Target, an antibiotic biosynthesis monooxygenase from Rhodobacterales (possibly one domain of it): MPNVHLNGLISCKTEAEAAVLREHLPAHLSLTLAEPGCVAFSVTPEGPRGWRVAETFVDEAAFAAHQRRAAASDWGRVTAGFVRDYLITRDD
Starting design, a nanobody numbered sequentially from its first residue: EVQLVESGGGLVRAGGSLRLSCAASLRTSRFNINAMGWFRQDPGKEREFVAAIGWYYGRTSYPDSVKGRFTISKDNARNAVYLQMNNLKPEDTAVYYCAVGLAISVLEEDYAYWGQGTQVTVSS

Here is the predicted structure of the unmutated complex.
């Protein structure tokens, strides 16, 4: 099974959104890194109110499990309206 | 929940052009469109990736088979995307589907909402 990668930018339209992201990011990072099949996960500042997201999961099942968990989490709820510019790719 | 409606399909001679449109309707839910794309399907086959566009910054992706002939574009105010198809070939004959997802991807599995499809037929 090929690794699954997600790369891109999550951006906040306001400082209020950025404050929410900063508040919830530590827990989101810790929970994701503990997920079975998480190979790499980073969210680092880039630009005024942007964060570079880079994710690697061992296979489709691990990625799908992450997406479900993240969407149902506090992170998923409070960031649902944030601007995202993401690309999903897979190893050959 | 997102409802997608495609239009602009039809019959055209080889070498001709068509422009497909896809309008997204957002009901009462708080849904953000992050990526929209076009796929096409011959009867009995899986859907084939045709084009995708990132909703906010307009990053585009195309397979080699259509690169240089097809152009995806968007209208954020109308929640719509368009596929300009030039220099059409008989091999482009298919049902074309619009899709919405979290990210640009070449795989149909990564898109959550789909339209009903619009037929494009390219005759010799």
Every structure here, and every gain, loss or tie in binding, is a computational estimate rather than a measurement.

The first step was the mutation G54Y, in CDR2. In the presence of G54Y, binding to the target was predicted to be greatly diminished. Gly54 had only grazed the target's Asp85, and with tyrosine there the model no longer settled on a reliable placement of the nanobody. A bulky ring where there had been no side chain may simply be hard to accommodate. The starting design remained the current lead.

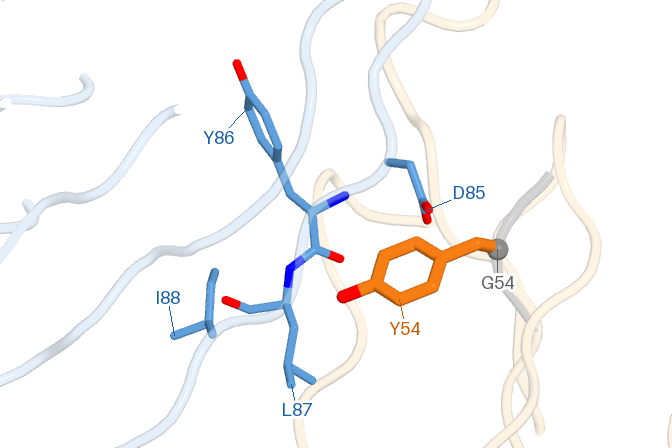
Close-up of G54Y laid onto the earlier design's pose, with the old side chain in gray, the new one in orange and the target's Asp85, Tyr86, Leu87 and Ile88 in blue. The close-ups each come from a single predicted structure, whose polar contacts are dashed; the text goes by what most predictions agree on, which may be fewer bonds.

Next came S105Y, in CDR3. Following S105Y, predicted binding to the target was strongly reduced. Ser105 had made only slight contact with the target's Ile88 and Arg90. The tyrosine version gave no trustworthy pose, so there are no new contacts to interpret; the added size is a plausible culprit, but only that. The lead did not change.

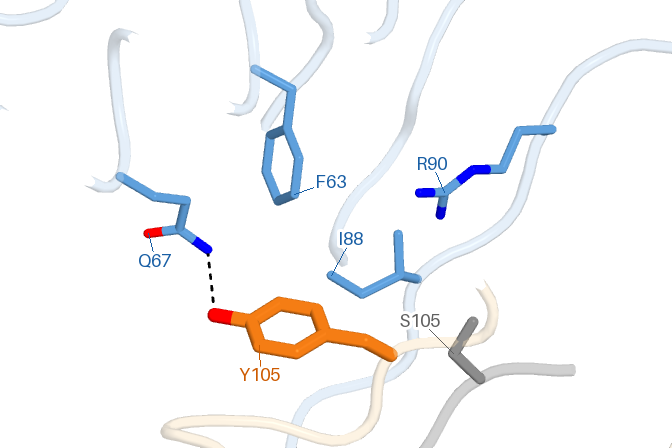
Close-up of S105Y, with the target's Phe63, Gln67, Ile88 and Arg90.

The third step was A103F, two residues earlier in the same loop. Against the target, the A103F form was predicted to perform much worse than the current lead. Ala103 had packed its small, nonpolar side chain against the target's Tyr86, Leu87 and Ile88. With phenylalanine, the model could not place the binder with any certainty. The likely problem is bulk, since phenylalanine is just as greasy as alanine but far larger. Ala103 was kept.

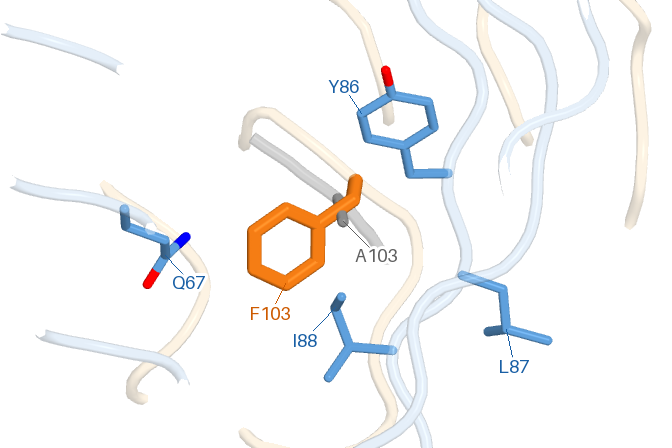
Close-up of A103F, with the target's Gln67, Tyr86, Leu87 and Ile88.

R59W followed, back in CDR2. After R59W, the binder was predicted to bind far more loosely. Arg59 had held the target's Asp85 twice over, with a salt bridge and with a side-chain hydrogen bond to that residue's backbone. Tryptophan carries no positive charge to pair with Asp85, which probably matters here, although the model offered no dependable pose to check this against. The lead kept its arginine.

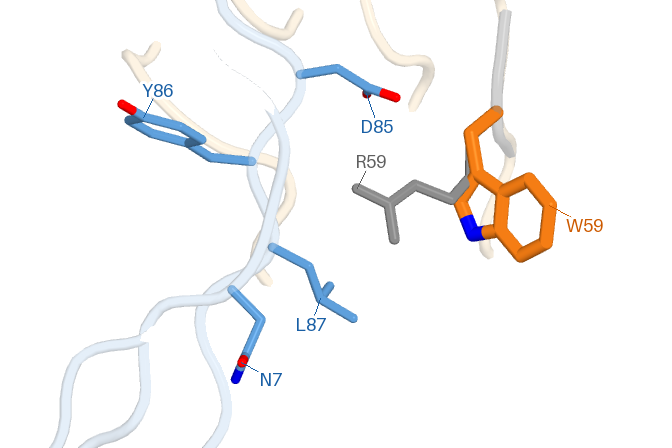
Close-up of R59W laid onto the earlier design's pose, with the target's Asn7, Asp85, Tyr86 and Leu87.

Then Y57L, also in CDR2. In the presence of Y57L, binding to the target was predicted to be diminished. Tyr57 had packed against the target's Val83 and Asp85; Leu57 kept the contact with Asp85 but lost the one with Val83. A leucine offers less surface than a tyrosine ring, which may be why it could not cover both. The mutation was not carried forward.

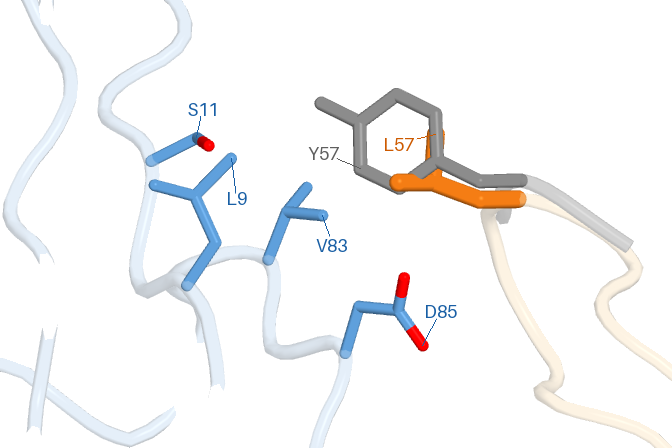
Close-up of Y57L, with the target's Leu9, Ser11, Val83 and Asp85.

The sixth step returned to position 103 with A103S. Following A103S, predicted binding to the target was strongly reduced. Serine is close to alanine in size but adds a polar hydroxyl, and the contacts Ala103 had made with the target's Tyr86, Leu87 and Ile88 are largely nonpolar in character. That mismatch could contribute, yet it seems a small change for so large a predicted loss, and without a confident pose the contacts cannot settle it. Alanine stayed.

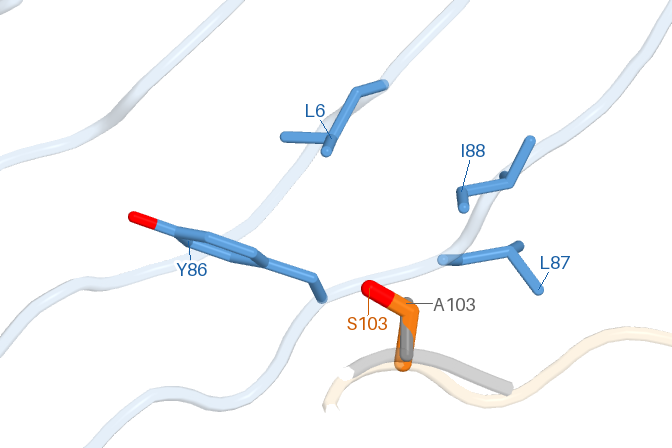
Close-up of A103S, with the target's Leu6, Tyr86, Leu87 and Ile88.

L107N came next, in CDR3. Against the target, the L107N form was predicted to perform better than the current lead. Leu107 had packed on the target's Arg90. Asn107 kept that packing and added a hydrogen bond to the same arginine, while the binder's Tyr57 picked up a contact with the target's Leu9. A polar side chain probably suits a charged neighbor better than a purely greasy one. L107N became part of the current lead.

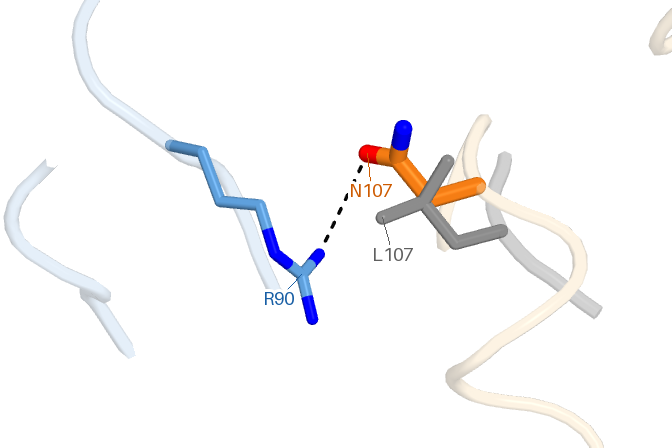
Close-up of L107N, with the target's Arg90.

On that new lead, the next mutation was Y56V, in CDR2. After Y56V, the binder was predicted to bind more loosely. Both Tyr56 and Val56 packed on the target's Val83, so the contact survived in name, but valine is much smaller and probably covers less of it. The neighboring Tyr57 also lost its contact with the target's Leu9. Tyr56 was retained.

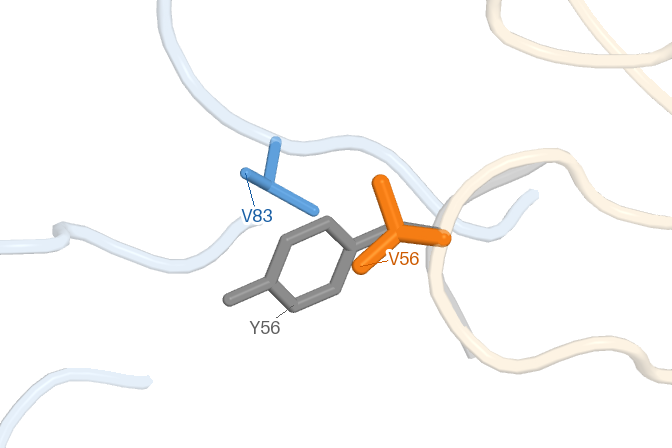
Close-up of Y56V, with the target's Val83.

W55L was the ninth step, again in CDR2. In the presence of W55L, binding to the target was predicted to be enhanced. Neither Trp55 nor Leu55 made a steady contact with the target, so any benefit must be indirect. Elsewhere, the binder's Phe31 gained packing on the target's Ala71, Gly76 and Arg84, while Asn32 lost a hydrogen bond to the backbone of the target's Ala80. The extra packing may outweigh the lost bond, but the contacts do not show how position 55 brings this about. W55L joined the lead.

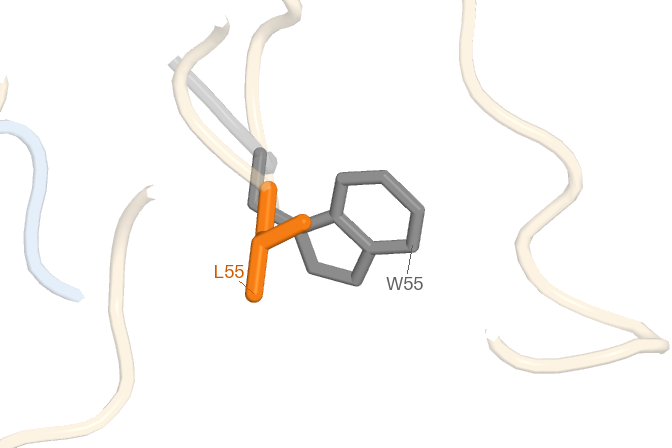
Close-up of W55L, where no target residue is close enough to be drawn.

The following step was F31I, in CDR1. Following F31I, predicted binding to the target was reduced. In the lead, Phe31 packed on the target's Ala70, Ala71, Gly76 and Arg84. Ile31 made no steady contact with the target at all, and the binder's Leu102 let go of the target's Leu6 as well. The smaller, non-aromatic side chain probably could not replace the surface the ring had covered. Phe31 stayed in place.

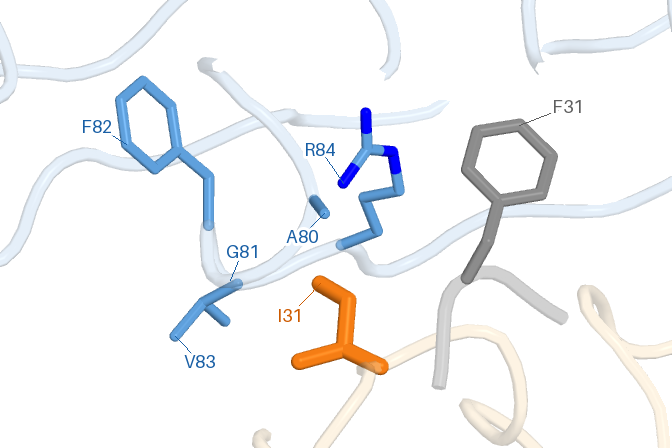
Close-up of F31I, with the old binder laid onto the new pose and the target's Ala80, Gly81, Phe82, Val83 and Arg84.

Next was D110S, late in CDR3. Against the target, the D110S form was predicted to perform much worse than the current lead. Asp110 formed a salt bridge with the target's Arg90 and packed on Ile88, despite sitting near the like-charged Glu60. Ser110 only skimmed Ile88, and a new contact between the binder's Ser105 and Ile88 did not make up the difference. Loss of the charge pairing with Arg90 is the likeliest reason. The aspartate was kept.

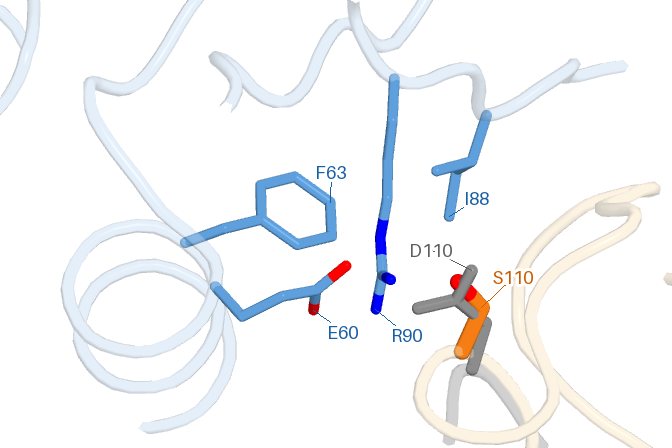
Close-up of D110S, with the target's Glu60, Phe63, Ile88 and Arg90.

S29P followed, in CDR1. After S29P, the binder was predicted to bind about as before. Ser29 had lightly touched the target's Ala80 and Gly81, while Pro29 packed more firmly on Gly81. One modest contact at the margin of the interface may be too little to shift the prediction. The mutation was not adopted.

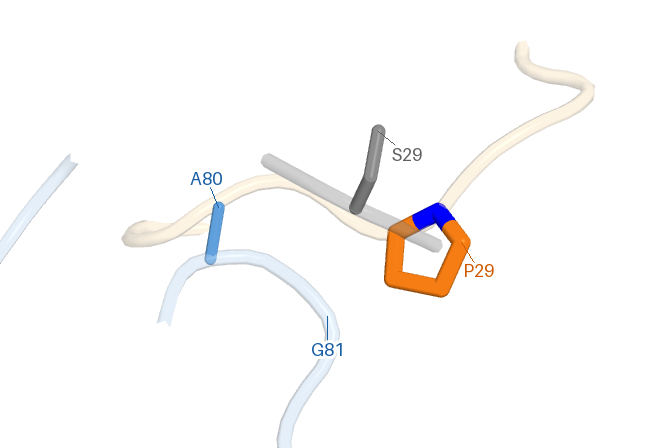
Close-up of S29P, with the target's Ala80 and Gly81.

Then L102Y, in CDR3. In the presence of L102Y, binding to the target was predicted to be enhanced. Leu102 had packed on the target's Leu6 and Tyr86. Tyr102 held both and reached Gln67 and Arg84 too. A larger aromatic side chain that still has a polar group plausibly suits this mixed patch of greasy, polar and charged residues. L102Y was carried forward in the lead.

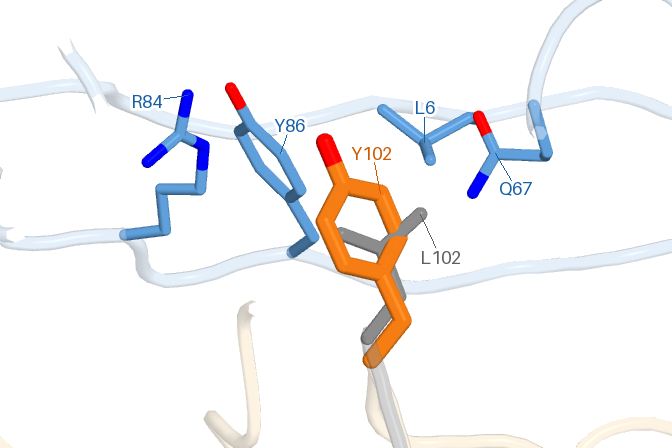
Close-up of L102Y, with the target's Leu6, Gln67, Arg84 and Tyr86.

The next step revisited position 110 with D110W. Following D110W, predicted binding to the target was strongly reduced. Trp110 packed on the target's Phe63, Ala64, Gln67 and Ile88, a broader set of contacts than Asp110 had made, but the salt bridge with Arg90 was gone. Around it, the binder's Asn107 gained a hydrogen bond to the target's Glu60 and lost its packing on Arg90, and Ala103 lost Leu87. Added greasy surface apparently did not compensate for the missing charge. Asp110 remained.

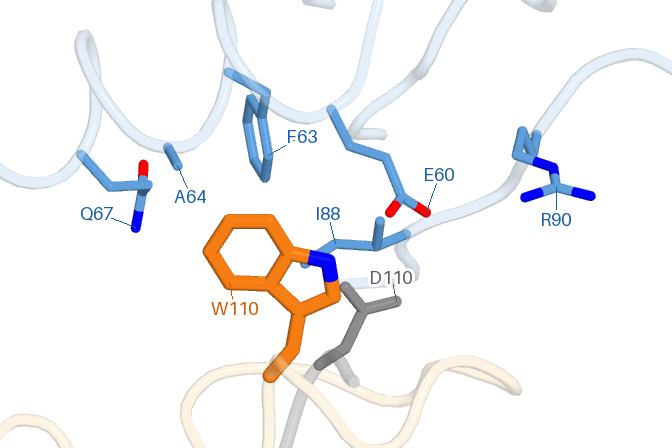
Close-up of D110W, with the target's Glu60, Phe63, Ala64, Gln67, Ile88 and Arg90.

I104F came after it, in the middle of CDR3. Against the target, the I104F form was predicted to perform much worse than the current lead. Phe104 kept everything Ile104 had: backbone-to-backbone hydrogen bonds with the target's Tyr86 and Ile88, and packing on Leu87. The one recorded loss was a hydrogen bond from the binder's Tyr57 to the target's Ser11. That hardly accounts for so large a drop; the bigger ring may strain the fit, but the contacts do not show it. Ile104 stayed.

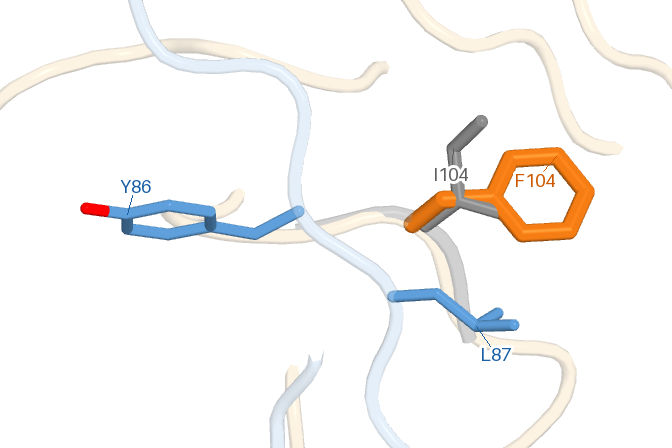
Close-up of I104F, with the target's Tyr86 and Leu87.

The sixteenth step was N34L, in CDR1. After N34L, the binder was predicted to bind far more loosely. Asn34 and Leu34 both packed on the target's Arg84, and the only change noted elsewhere was that the binder's Tyr102 lost its contact with the target's Gln67. These contacts leave most of the predicted loss unexplained. The asparagine was kept.

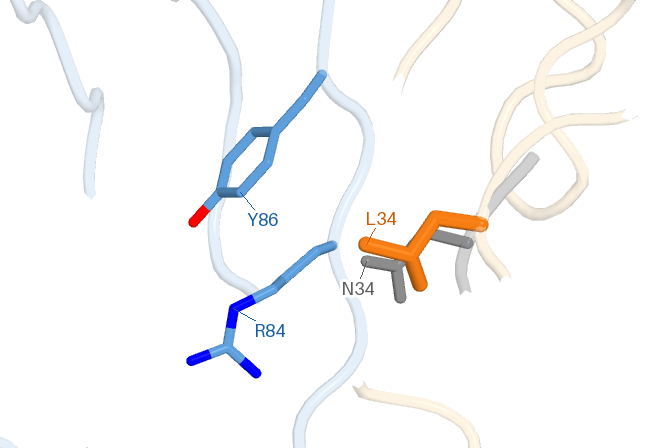
Close-up of N34L, with the target's Arg84 and Tyr86.

R59W then returned, this time on the improved lead. In the presence of R59W, binding to the target was again predicted to be greatly diminished. Now there was a usable pose: Trp59 packed on the target's Gly8, Leu9 and Asp85, Tyr57 gained a hydrogen bond from its own backbone to Asp85, and Tyr102 gained one to Arg84. Even so, the salt bridge between Arg59 and Asp85 was lost, and the new contacts apparently could not stand in for it. Arg59 was retained.

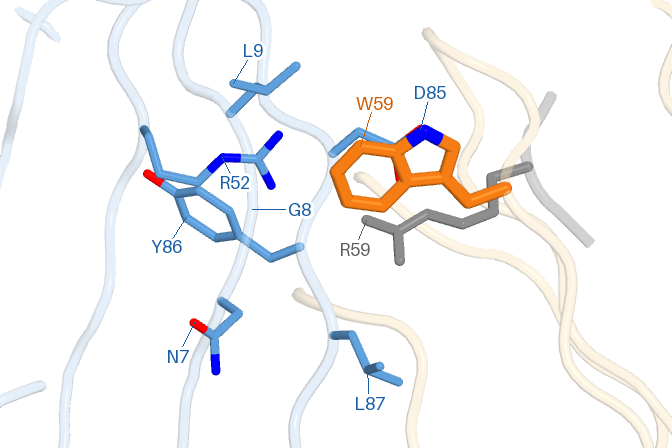
Close-up of R59W on the later lead, with the target's Asn7, Gly8, Leu9, Arg52, Asp85, Tyr86 and Leu87.

Position 34 came up again with N34F. Following N34F, predicted binding to the target was essentially unaltered. Phe34 kept the packing on the target's Arg84 and added Val83, while the binder's Tyr102 gained a hydrogen bond to Arg84. Since phenylalanine was tolerated and leucine was not, losing the polar asparagine cannot by itself explain the earlier result; an aromatic ring may sit better beside Arg84. The lead kept Asn34.

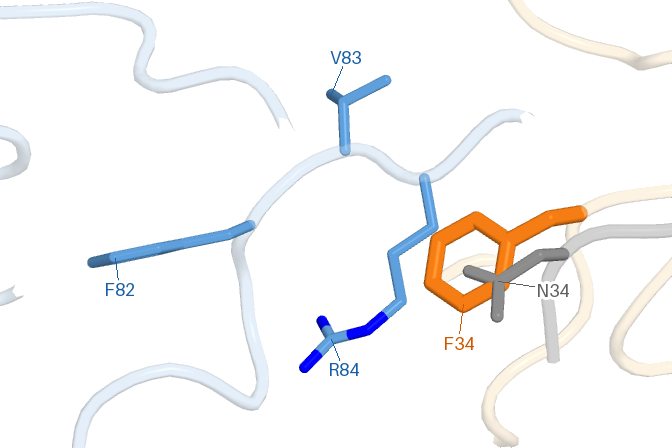
Close-up of N34F, with the target's Phe82, Val83 and Arg84.

The last step was Y57F, in CDR2. Against the target, the Y57F form was predicted to perform on a par with the current lead. Tyr57 had a hydrogen bond to the target's Ser11 and packed on Asp85. Phe57 gave up the hydrogen bond, kept Asp85 and gained Val83. The ring seems to matter more here than the hydroxyl, in keeping with the predicted loss for leucine. Tyr57 stayed.

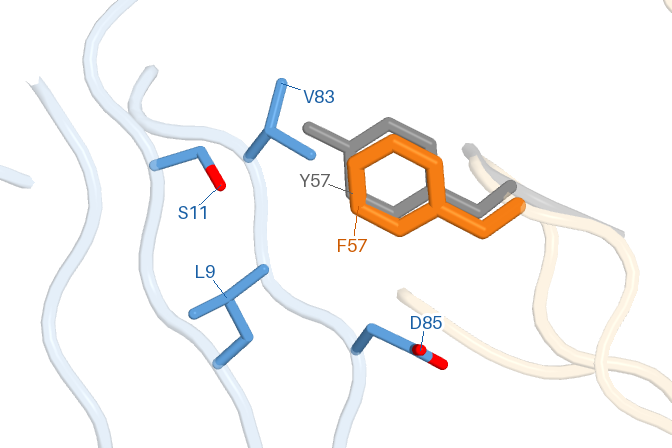
Close-up of Y57F, with the target's Leu9, Ser11, Val83 and Asp85.

The overall best design is therefore the start plus L107N, W55L and L102Y, and it is predicted to bind far better than the starting nanobody.

Final design: EVQLVESGGGLVRAGGSLRLSCAASLRTSRFNINAMGWFRQDPGKEREFVAAIGLYYGRTSYPDSVKGRFTISKDNARNAVYLQMNNLKPEDTAVYYCAVGYAISVNEEDYAYWGQGTQVTVSS

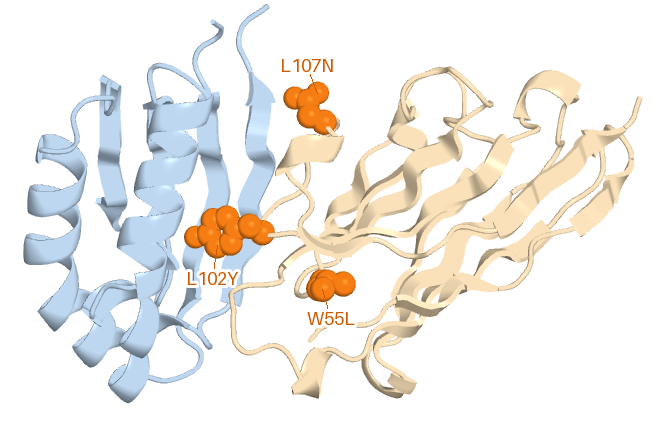
The whole final complex, with the target in pale blue, the binder in pale orange and the side chains that differ from the start as orange spheres.

What the predictions favor for this target is a binder that lies along its strand residues 83 to 90 and answers the charges at either end. Arg59 should stay positive to pair with the target's Asp85, and Asp110 negative to pair with Arg90; tryptophan at either position, and serine at 110, came out far worse, even when new packing appeared. Between them, Ala103 is best left small and nonpolar, and Ile104 left alone, since its phenylalanine variant fared badly for reasons the contacts do not reveal.

Aromatic side chains are favored at 57, where the hydroxyl looks dispensable, and at 102, where tyrosine spans Leu6, Gln67, Arg84 and Tyr86. Tyr56 is preferred over valine against Val83. Position 107 favors asparagine over leucine beside Arg90, though the hydrogen bond seen when it arrived is absent from the final model, where only the packing remains. At 34, asparagine and phenylalanine look equivalent and leucine poor. Leucine is favored over tryptophan at 55 without a clear reason, and Phe31 beat isoleucine, although its contacts are not among those of the final interface.

The things to avoid are bulk at 54, 103 and 105, and any swap that trades a salt bridge for greasy surface.